Engineer: The target is a CULT domain-containing protein from Pseudomonadota: MQFVLNHYWFKKNEFETDKRFREERKEDLAKERSKKILCKYCKNHITNMDDAILVEDKHTHTFSNPAGYIYTINCYQSAPGCLVAGESTDEFSWFKGYDWQLAFCNSCHEHLGWLFTNGQQFYALISDRLSQDV

The starting nanobody, numbered sequentially along its chain, is: QVQLQESGGGSVQAGGSLRLSCVASGSRKHTVFIDWYRQAPGKQRELVAGITDNGHTNYGDFVKGRFTISRDNAKNTVYLQMDSLKPEDTAVYYCAALVPPKTLGGDKYWGHGTQVTVSS

Predicted structure:
């Protein structure tokens, strides 16, 4: 009798635990689906968390330009919300062997980062000019 | 060095039209793109329209087909044709140009602005 009652309690608790895992997993997936990367200035959709990549073993890099400005950039494989403009050049490139072009928000034209190209390509986007969709 | 001079602002009744001009002068540096921005009192500056050196154009969502940006390279001039104007279009309109960067950050130059006032 007590073993049967303990088995019933175990199945009930297992079911409730499984329901909570399903609910937590649904919430986690909804948060992941809402993790768009937006332009901080106009909220235009720039890229997604799923497009994040490692370049030289890091997603995030900190560099200075020749004028002494410090940029912390995040690397992405694609950024459909960017407008790429200007001539391609390797002058002062932060990534050996890569040319770069400026990348802007295609909605408000704020400077968001760079497209780097070397047979392959990636976007280096300035982290404090982006926001996550909440 | 690039200098930008806006003109063509003024007062107009709702439903009217204005044509803004932005004349670029100074060094012979190639501009990457030229934009029109606007700023109303107490609001943030927002992009109205832009045109790249190869003629690609884009517009702010609030434009809804009412404005047209165009470029005359022979005159170093960018135009903003503004039709079907509304009182909410009242703002100072600024021209801005991006020139090729020397420092990985691009050089952006601004005009002084021209006032557009749309009365109801």
């Amino acid at each position: 009798m007590q073993f049967v009652l303990n088995h019933y309690w175990f199945k009930k608790n297992e079911f409730e635990t499984d329901k909570r895992f399903r609910e937590e997993r649904k919430e986690d997936l909804a948060k992941e689906r809402s993790k768009k990367i937006l332009c901080k200035y106009c909220k235009n959709h720039i890229t997604n968390m799923d497009d994040a990549i490692l370049v030289e073993d890091k997603h995030t890099h900190t560099f200075s330009n020749p004028a002494g400005y410090i940029y912390t950039i995040n690397c992405y494989q694609s950024a459909p919300g960017c407008l790429v403009a200007g001539e391609s050049t390797d002058e002062f490139s932060w990534f050996k062997g890569y040319d770069w072009q400026l990348a802007f928000c295609n909605s408000c034209h704020e400077h968001l980062g760079w497209l780097f190209t070397n047979g392959q390509q990636f976007y280096a986007l300035i982290s404090d000019r982006l926001s996550q969709d909440v | 060095q690039v200098q930008l001079q806006e003109s063509g602002g003024g007062s107009v009744q709702a439903g009217g039209s204005l044509r803004l001009s932005c004349v670029a002068s100074g060094s012979r540096k190639h501009t990457v793109f030229i934009d029109w921005y606007r700023q109303a009192p107490g609001k943030q500056r927002e992009l109205v329209a832009g045109i790249t050196d190869n003629g690609h154009t884009n517009y702010g969502d609030f434009v809804k087909g009412r404005f047209t940006i165009s470029r005359d390279n022979a005159k170093n001039t960018v135009y903003l044709q503004m039709d079907s104007l509304k009182p909410e279009d009242t703002a100072v309109y600024y021209c801005a140009a991006l020139v090729p960067p020397k420092t990985l950050g691009g050089d952006k130059y601004w005009g002084h602005g021209t006032q557009v006032t749309v009365s109801s």

Analyst: Every structure, gain, loss and neutral result here is a computed estimate, not a measurement.

Engineer: The first trial changes CDR3, with no reliable starting pose to show the old contacts. Would p.Leu104Met with p.Gly106Pro be a gain or a loss for binding?

Analyst: A predicted gain, making this the reference, the design that further substitutions build on. Met104 nestles among target Phe92, Trp94, Trp100, Trp114 and Phe116, its backbone hydrogen-bonding to Trp114. Pro106 meets target Phe104 and His111. Flexible methionine plausibly suits this aromatic pocket while proline stiffens the loop, but their effects aren't separated.

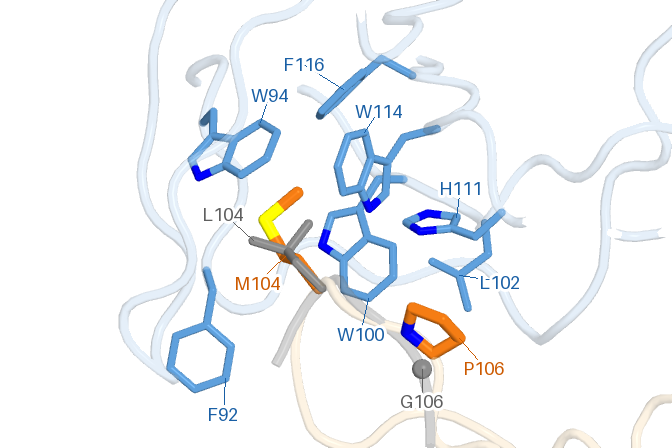
Substitutions p.Leu104Met and p.Gly106Pro, old side chains gray and new orange, with target residues including Trp94, Trp100, His111 and Trp114 in blue. Each close-up shows one of several predicted models, with close polar atoms joined by dashes; a bond that most other predictions lack is treated as absent in the text.

Engineer: In CDR2, Gly50 grazes target His109. How would binding shift with p.Gly50Asn?

Analyst: It is predicted to weaken sharply, so the reference stands. No reliable pose emerges; there may be too little room for a side chain.

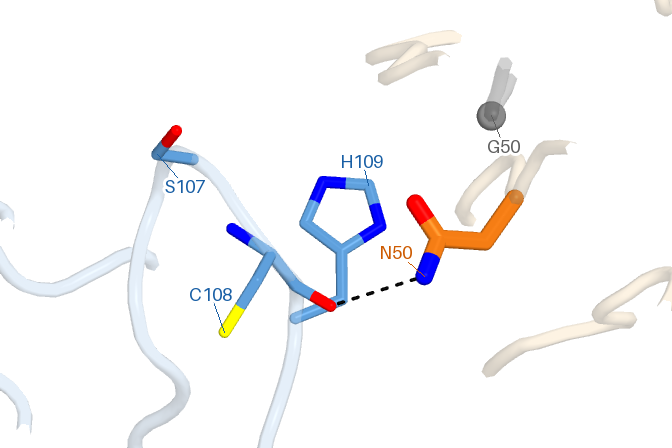
Substitution p.Gly50Asn, with target Ser107, Cys108 and His109.

Engineer: In CDR3, Thr103 rests against target Pro66, and Met104 fills the pocket. Does p.Thr103Gly with p.Met104Pro improve binding?

Analyst: No, a large predicted regression, and neither is kept. The pose becomes uncertain. Proline lacks methionine's reach and backbone NH, though glycine could also loosen the loop.

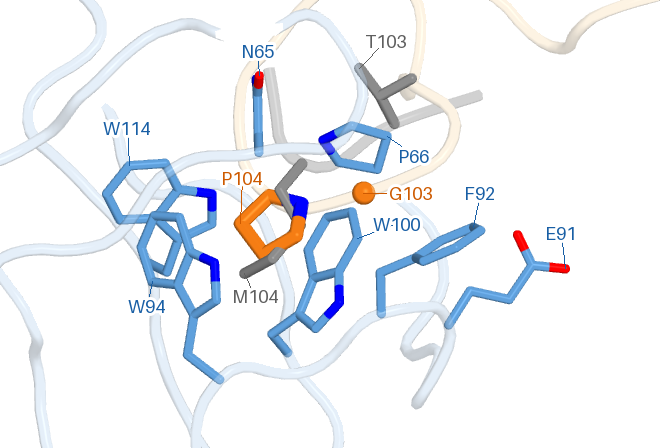
Substitutions p.Thr103Gly and p.Met104Pro, with target residues including Pro66, Trp100 and Trp114.

Engineer: Returning to the binder's Gly50 and Thr103, beside target His109 and Pro66 respectively, describe the affinity change from p.Gly50Asp with p.Thr103Ser.

Analyst: Predicted affinity falls steeply, and both are dropped. There is no dependable pose. Aspartate may crowd the site, as suspected for asparagine, but losing threonine's methyl could contribute.

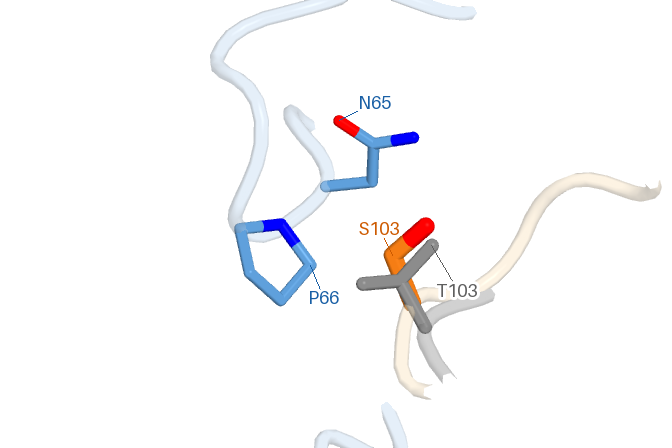
Substitution p.Thr103Ser, with target Asn65 and Pro66.

Engineer: Is p.Met104Ala, which shortens the side chain in the target's aromatic pocket, tolerated without loss of affinity?

Analyst: No, predicted affinity is lost, so methionine stays. The variant finds no convincing pose, suggesting that a methyl group cannot fill the pocket well enough to anchor the loop.

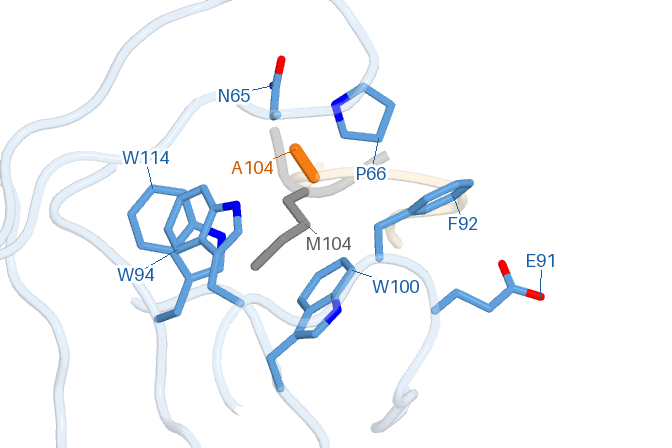
Substitution p.Met104Ala laid onto the earlier design's pose, with target residues including Phe92, Trp94, Trp100 and Trp114.

Engineer: CDR1's Phe33 contacts target Ala85, Phe104 and His109. Would p.Phe33Leu be a gain or a loss?

Analyst: A computed gain, and it joins the reference. Leu33 lies against target Leu83 and His109. A smaller, still hydrophobic side chain may fit this surface more comfortably.

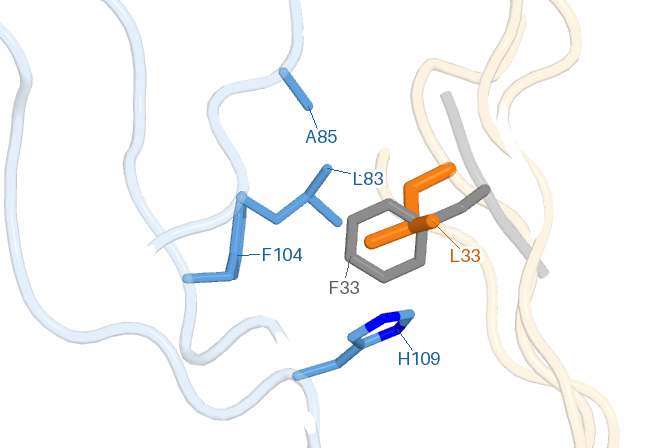
Substitution p.Phe33Leu, with target Leu83, Ala85, Phe104 and His109.

Engineer: CDR2's Thr52 leans on target Leu83. How would binding shift with p.Thr52Ser?

Analyst: It is expected to weaken, so threonine remains. Serine makes no lasting contact, although binder Tyr37 gains a hydrogen bond to the backbone of target Cys108. Threonine's methyl probably supplies useful hydrophobic packing.

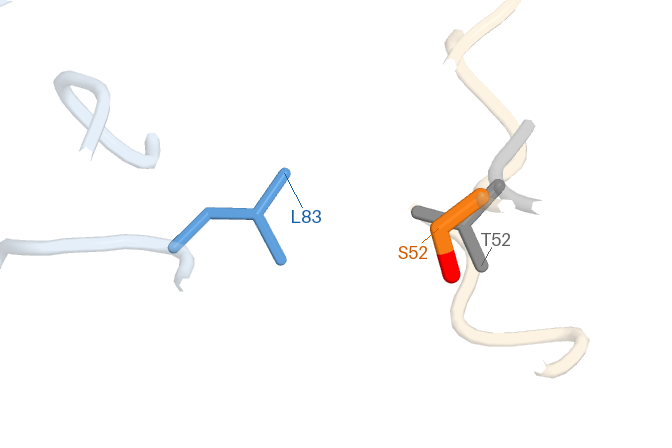
Substitution p.Thr52Ser, with target Leu83.

Engineer: In CDR3, Leu98 touches target Leu102 and Phe104, and Pro106 touches target His111. Is p.Leu98Tyr with p.Pro106Phe an improvement?

Analyst: No; modelled binding is about the same, and the reference is unchanged. Tyr98 retains only target Phe104, while Phe106 reaches target Leu102, Phe104 and His111. Binder Leu33 also meets target Phe104, and binder Thr103 gains a backbone hydrogen bond to target Asn65. The added contacts bring no evident benefit, though the substitutions could offset each other.

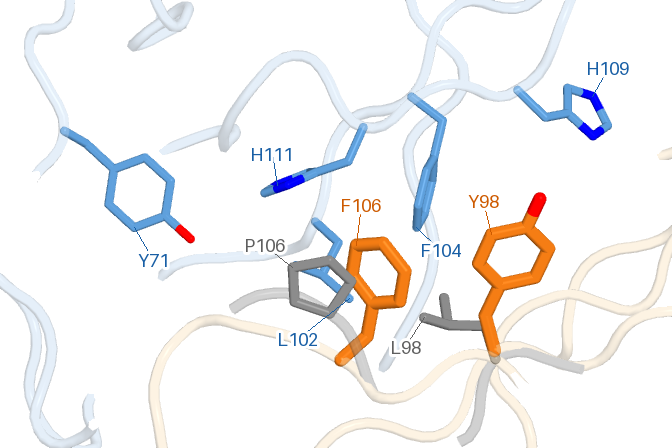
Substitutions p.Leu98Tyr and p.Pro106Phe, with target residues including Leu102, Phe104 and His111.

Engineer: CDR3's Lys102 only brushes target Phe92. Describe the affinity change from p.Lys102Met.

Analyst: Predicted affinity falls, so lysine stays. Met102 skims target Pro66 and Phe92, while binder Val32 and Leu33 pick up target Phe104. Those contacts don't explain the loss; perhaps this position prefers a polar side chain.

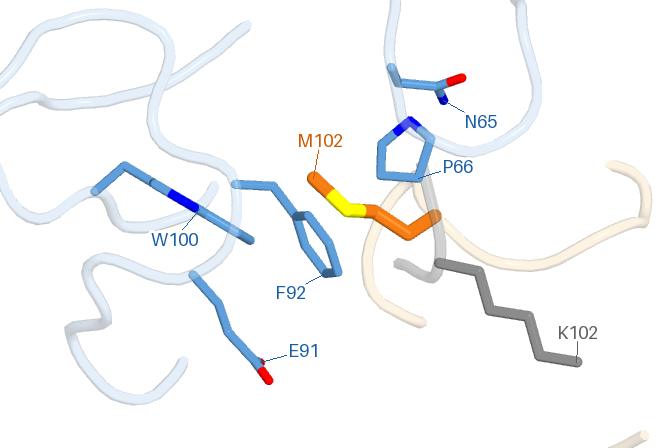
Substitution p.Lys102Met, the old binder laid onto the new pose, with target residues including Pro66, Glu91 and Phe92.

Engineer: Is p.Lys102Arg, replacing that same lysine near target Phe92, tolerated?

Analyst: Yes, with predicted affinity essentially unchanged, though it isn't adopted. Arginine keeps the positive charge and the glancing contact, which may be why little changes.

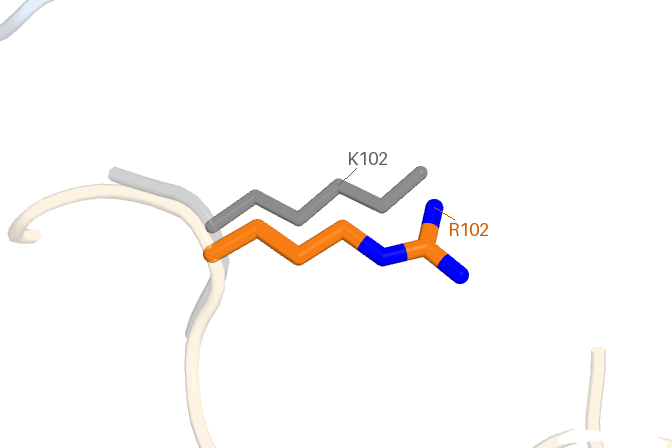
Substitution p.Lys102Arg, with no target residue near enough to draw.

Engineer: In CDR3, Pro100 has no persistent contact, while Pro101 sits against target Trp100 and Leu102. Would p.Pro100Ser with p.Pro101Leu be a gain or a loss?

Analyst: A predicted gain, and both enter the reference. Ser100 meets target Leu102, while Leu101 just grazes target Trp100. Binder Val32 and Lys102 gain contacts with target Phe104 and Glu91 respectively, and binder Thr103's backbone hydrogen-bonds to target Asn65. Removing two rigid prolines may let the loop settle better, but neither substitution earns the credit alone.

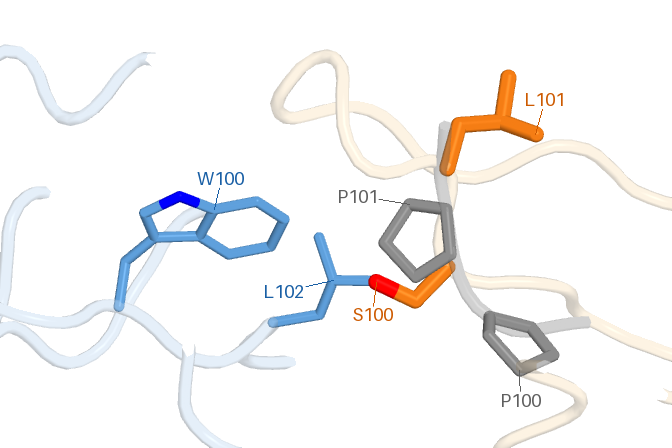
Substitutions p.Pro100Ser and p.Pro101Leu, with target Trp100 and Leu102.

Engineer: CDR3's Asp107 makes no consistent contact with the target. How would binding shift with p.Asp107Ala?

Analyst: It is predicted to strengthen, and alanine is carried forward. It makes no consistent contact either, so the cause is unclear; removing the charge might act indirectly.

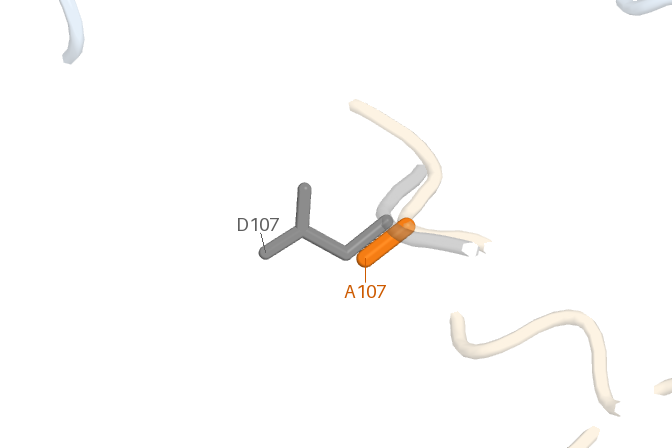
Substitution p.Asp107Ala, with no target residue close enough to show.

Engineer: Binder Leu98 now rests on target Phe104. Does p.Leu98Val improve binding?

Analyst: Yes, a modelled improvement, giving a new reference. Valine keeps that contact. Binder Thr52 gains target Ala85, and binder Asp53 hydrogen-bonds to the backbone of target Gly86, while binder Leu33 loses target Leu83. Valine's compact shape may let CDR2 seat differently, though the earlier tyrosine pairing suggests bulk can be accommodated.

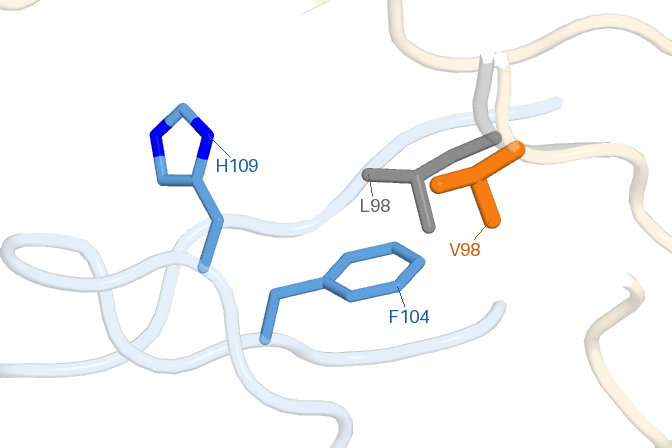
Substitution p.Leu98Val, with target Phe104 and His109.

Engineer: Binder Gly50 still lightly touches target His109. Describe the affinity change from p.Gly50Thr.

Analyst: Predicted affinity falls sharply, so glycine stays. Thr50 presses against target His109 and hydrogen-bonds to it, but that histidine loses its contact with binder Leu33 and its hydrogen bond with binder Asn58. Binder Thr52 also loses target Ala85, while binder Pro106 gains target Phe104. A side chain here seems to displace its neighbours, consistent with the asparagine and aspartate results.

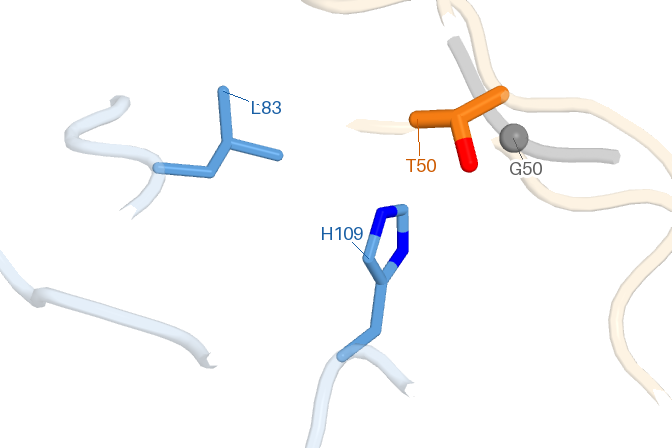
Substitution p.Gly50Thr, with target Leu83 and His109.

Engineer: Binder Lys102 now lies against target Glu91. Is p.Lys102His tolerated?

Analyst: Yes, computed affinity holds about steady, and the reference keeps lysine. Histidine only brushes target Glu91, Phe92 and Trp100. Since it is often uncharged, polarity may matter more than charge, which also fits arginine and methionine.

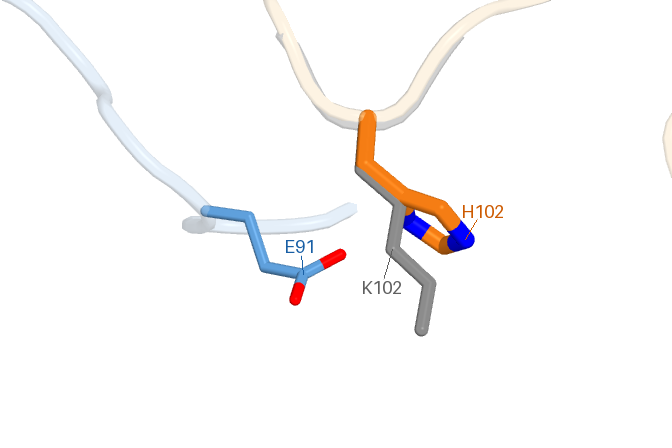
Substitution p.Lys102His, with target Glu91.

Engineer: Which design is best overall?

Analyst: The one combining p.Phe33Leu, p.Leu98Val, p.Pro100Ser, p.Pro101Leu, p.Leu104Met, p.Gly106Pro and p.Asp107Ala. It has a confidently modelled interface and is predicted to bind far better than the start: QVQLQESGGGSVQAGGSLRLSCVASGSRKHTVLIDWYRQAPGKQRELVAGITDNGHTNYGDFVKGRFTISRDNAKNTVYLQMDSLKPEDTAVYYCAAVVSLKTMGPAKYWGHGTQVTVSS

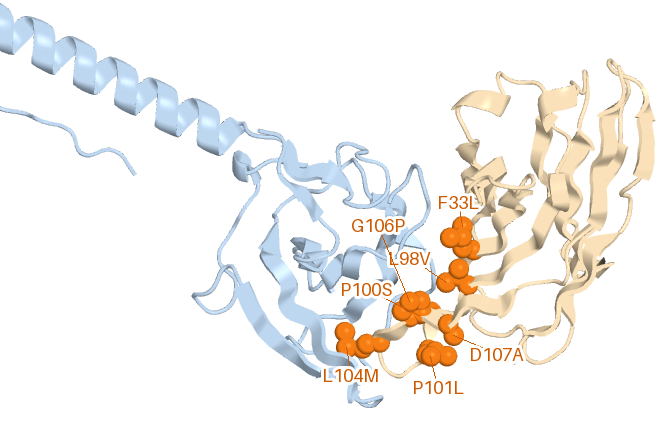
The whole final complex, target pale blue and binder pale orange, with side chains that differ from the start as orange spheres.

Engineer: What does this target want from a binder?

Analyst: The predictions favor methionine at binder position 104, filling the target's aromatic pocket, with neighbouring Thr103 against target Asn65 and Pro66. They favor modest hydrophobic side chains nearby: Val32 and Val98 on target Phe104, Leu33 on target His109, and Pro106 on target Leu102 and His111. Binder Thr52 covers target Leu83 and Ala85, while the binder's polar Asp35 and Asn58 hydrogen-bond to target His109.

Elsewhere in the binder, they favor glycine at 50, the Ser100 and Leu101 pair, a polar or positive residue at 102, and alanine over aspartate at 107. They argue against shortening Met104, trimming Thr52 to serine, placing methionine at 102, or adding a side chain at 50, even one that makes its own hydrogen bond.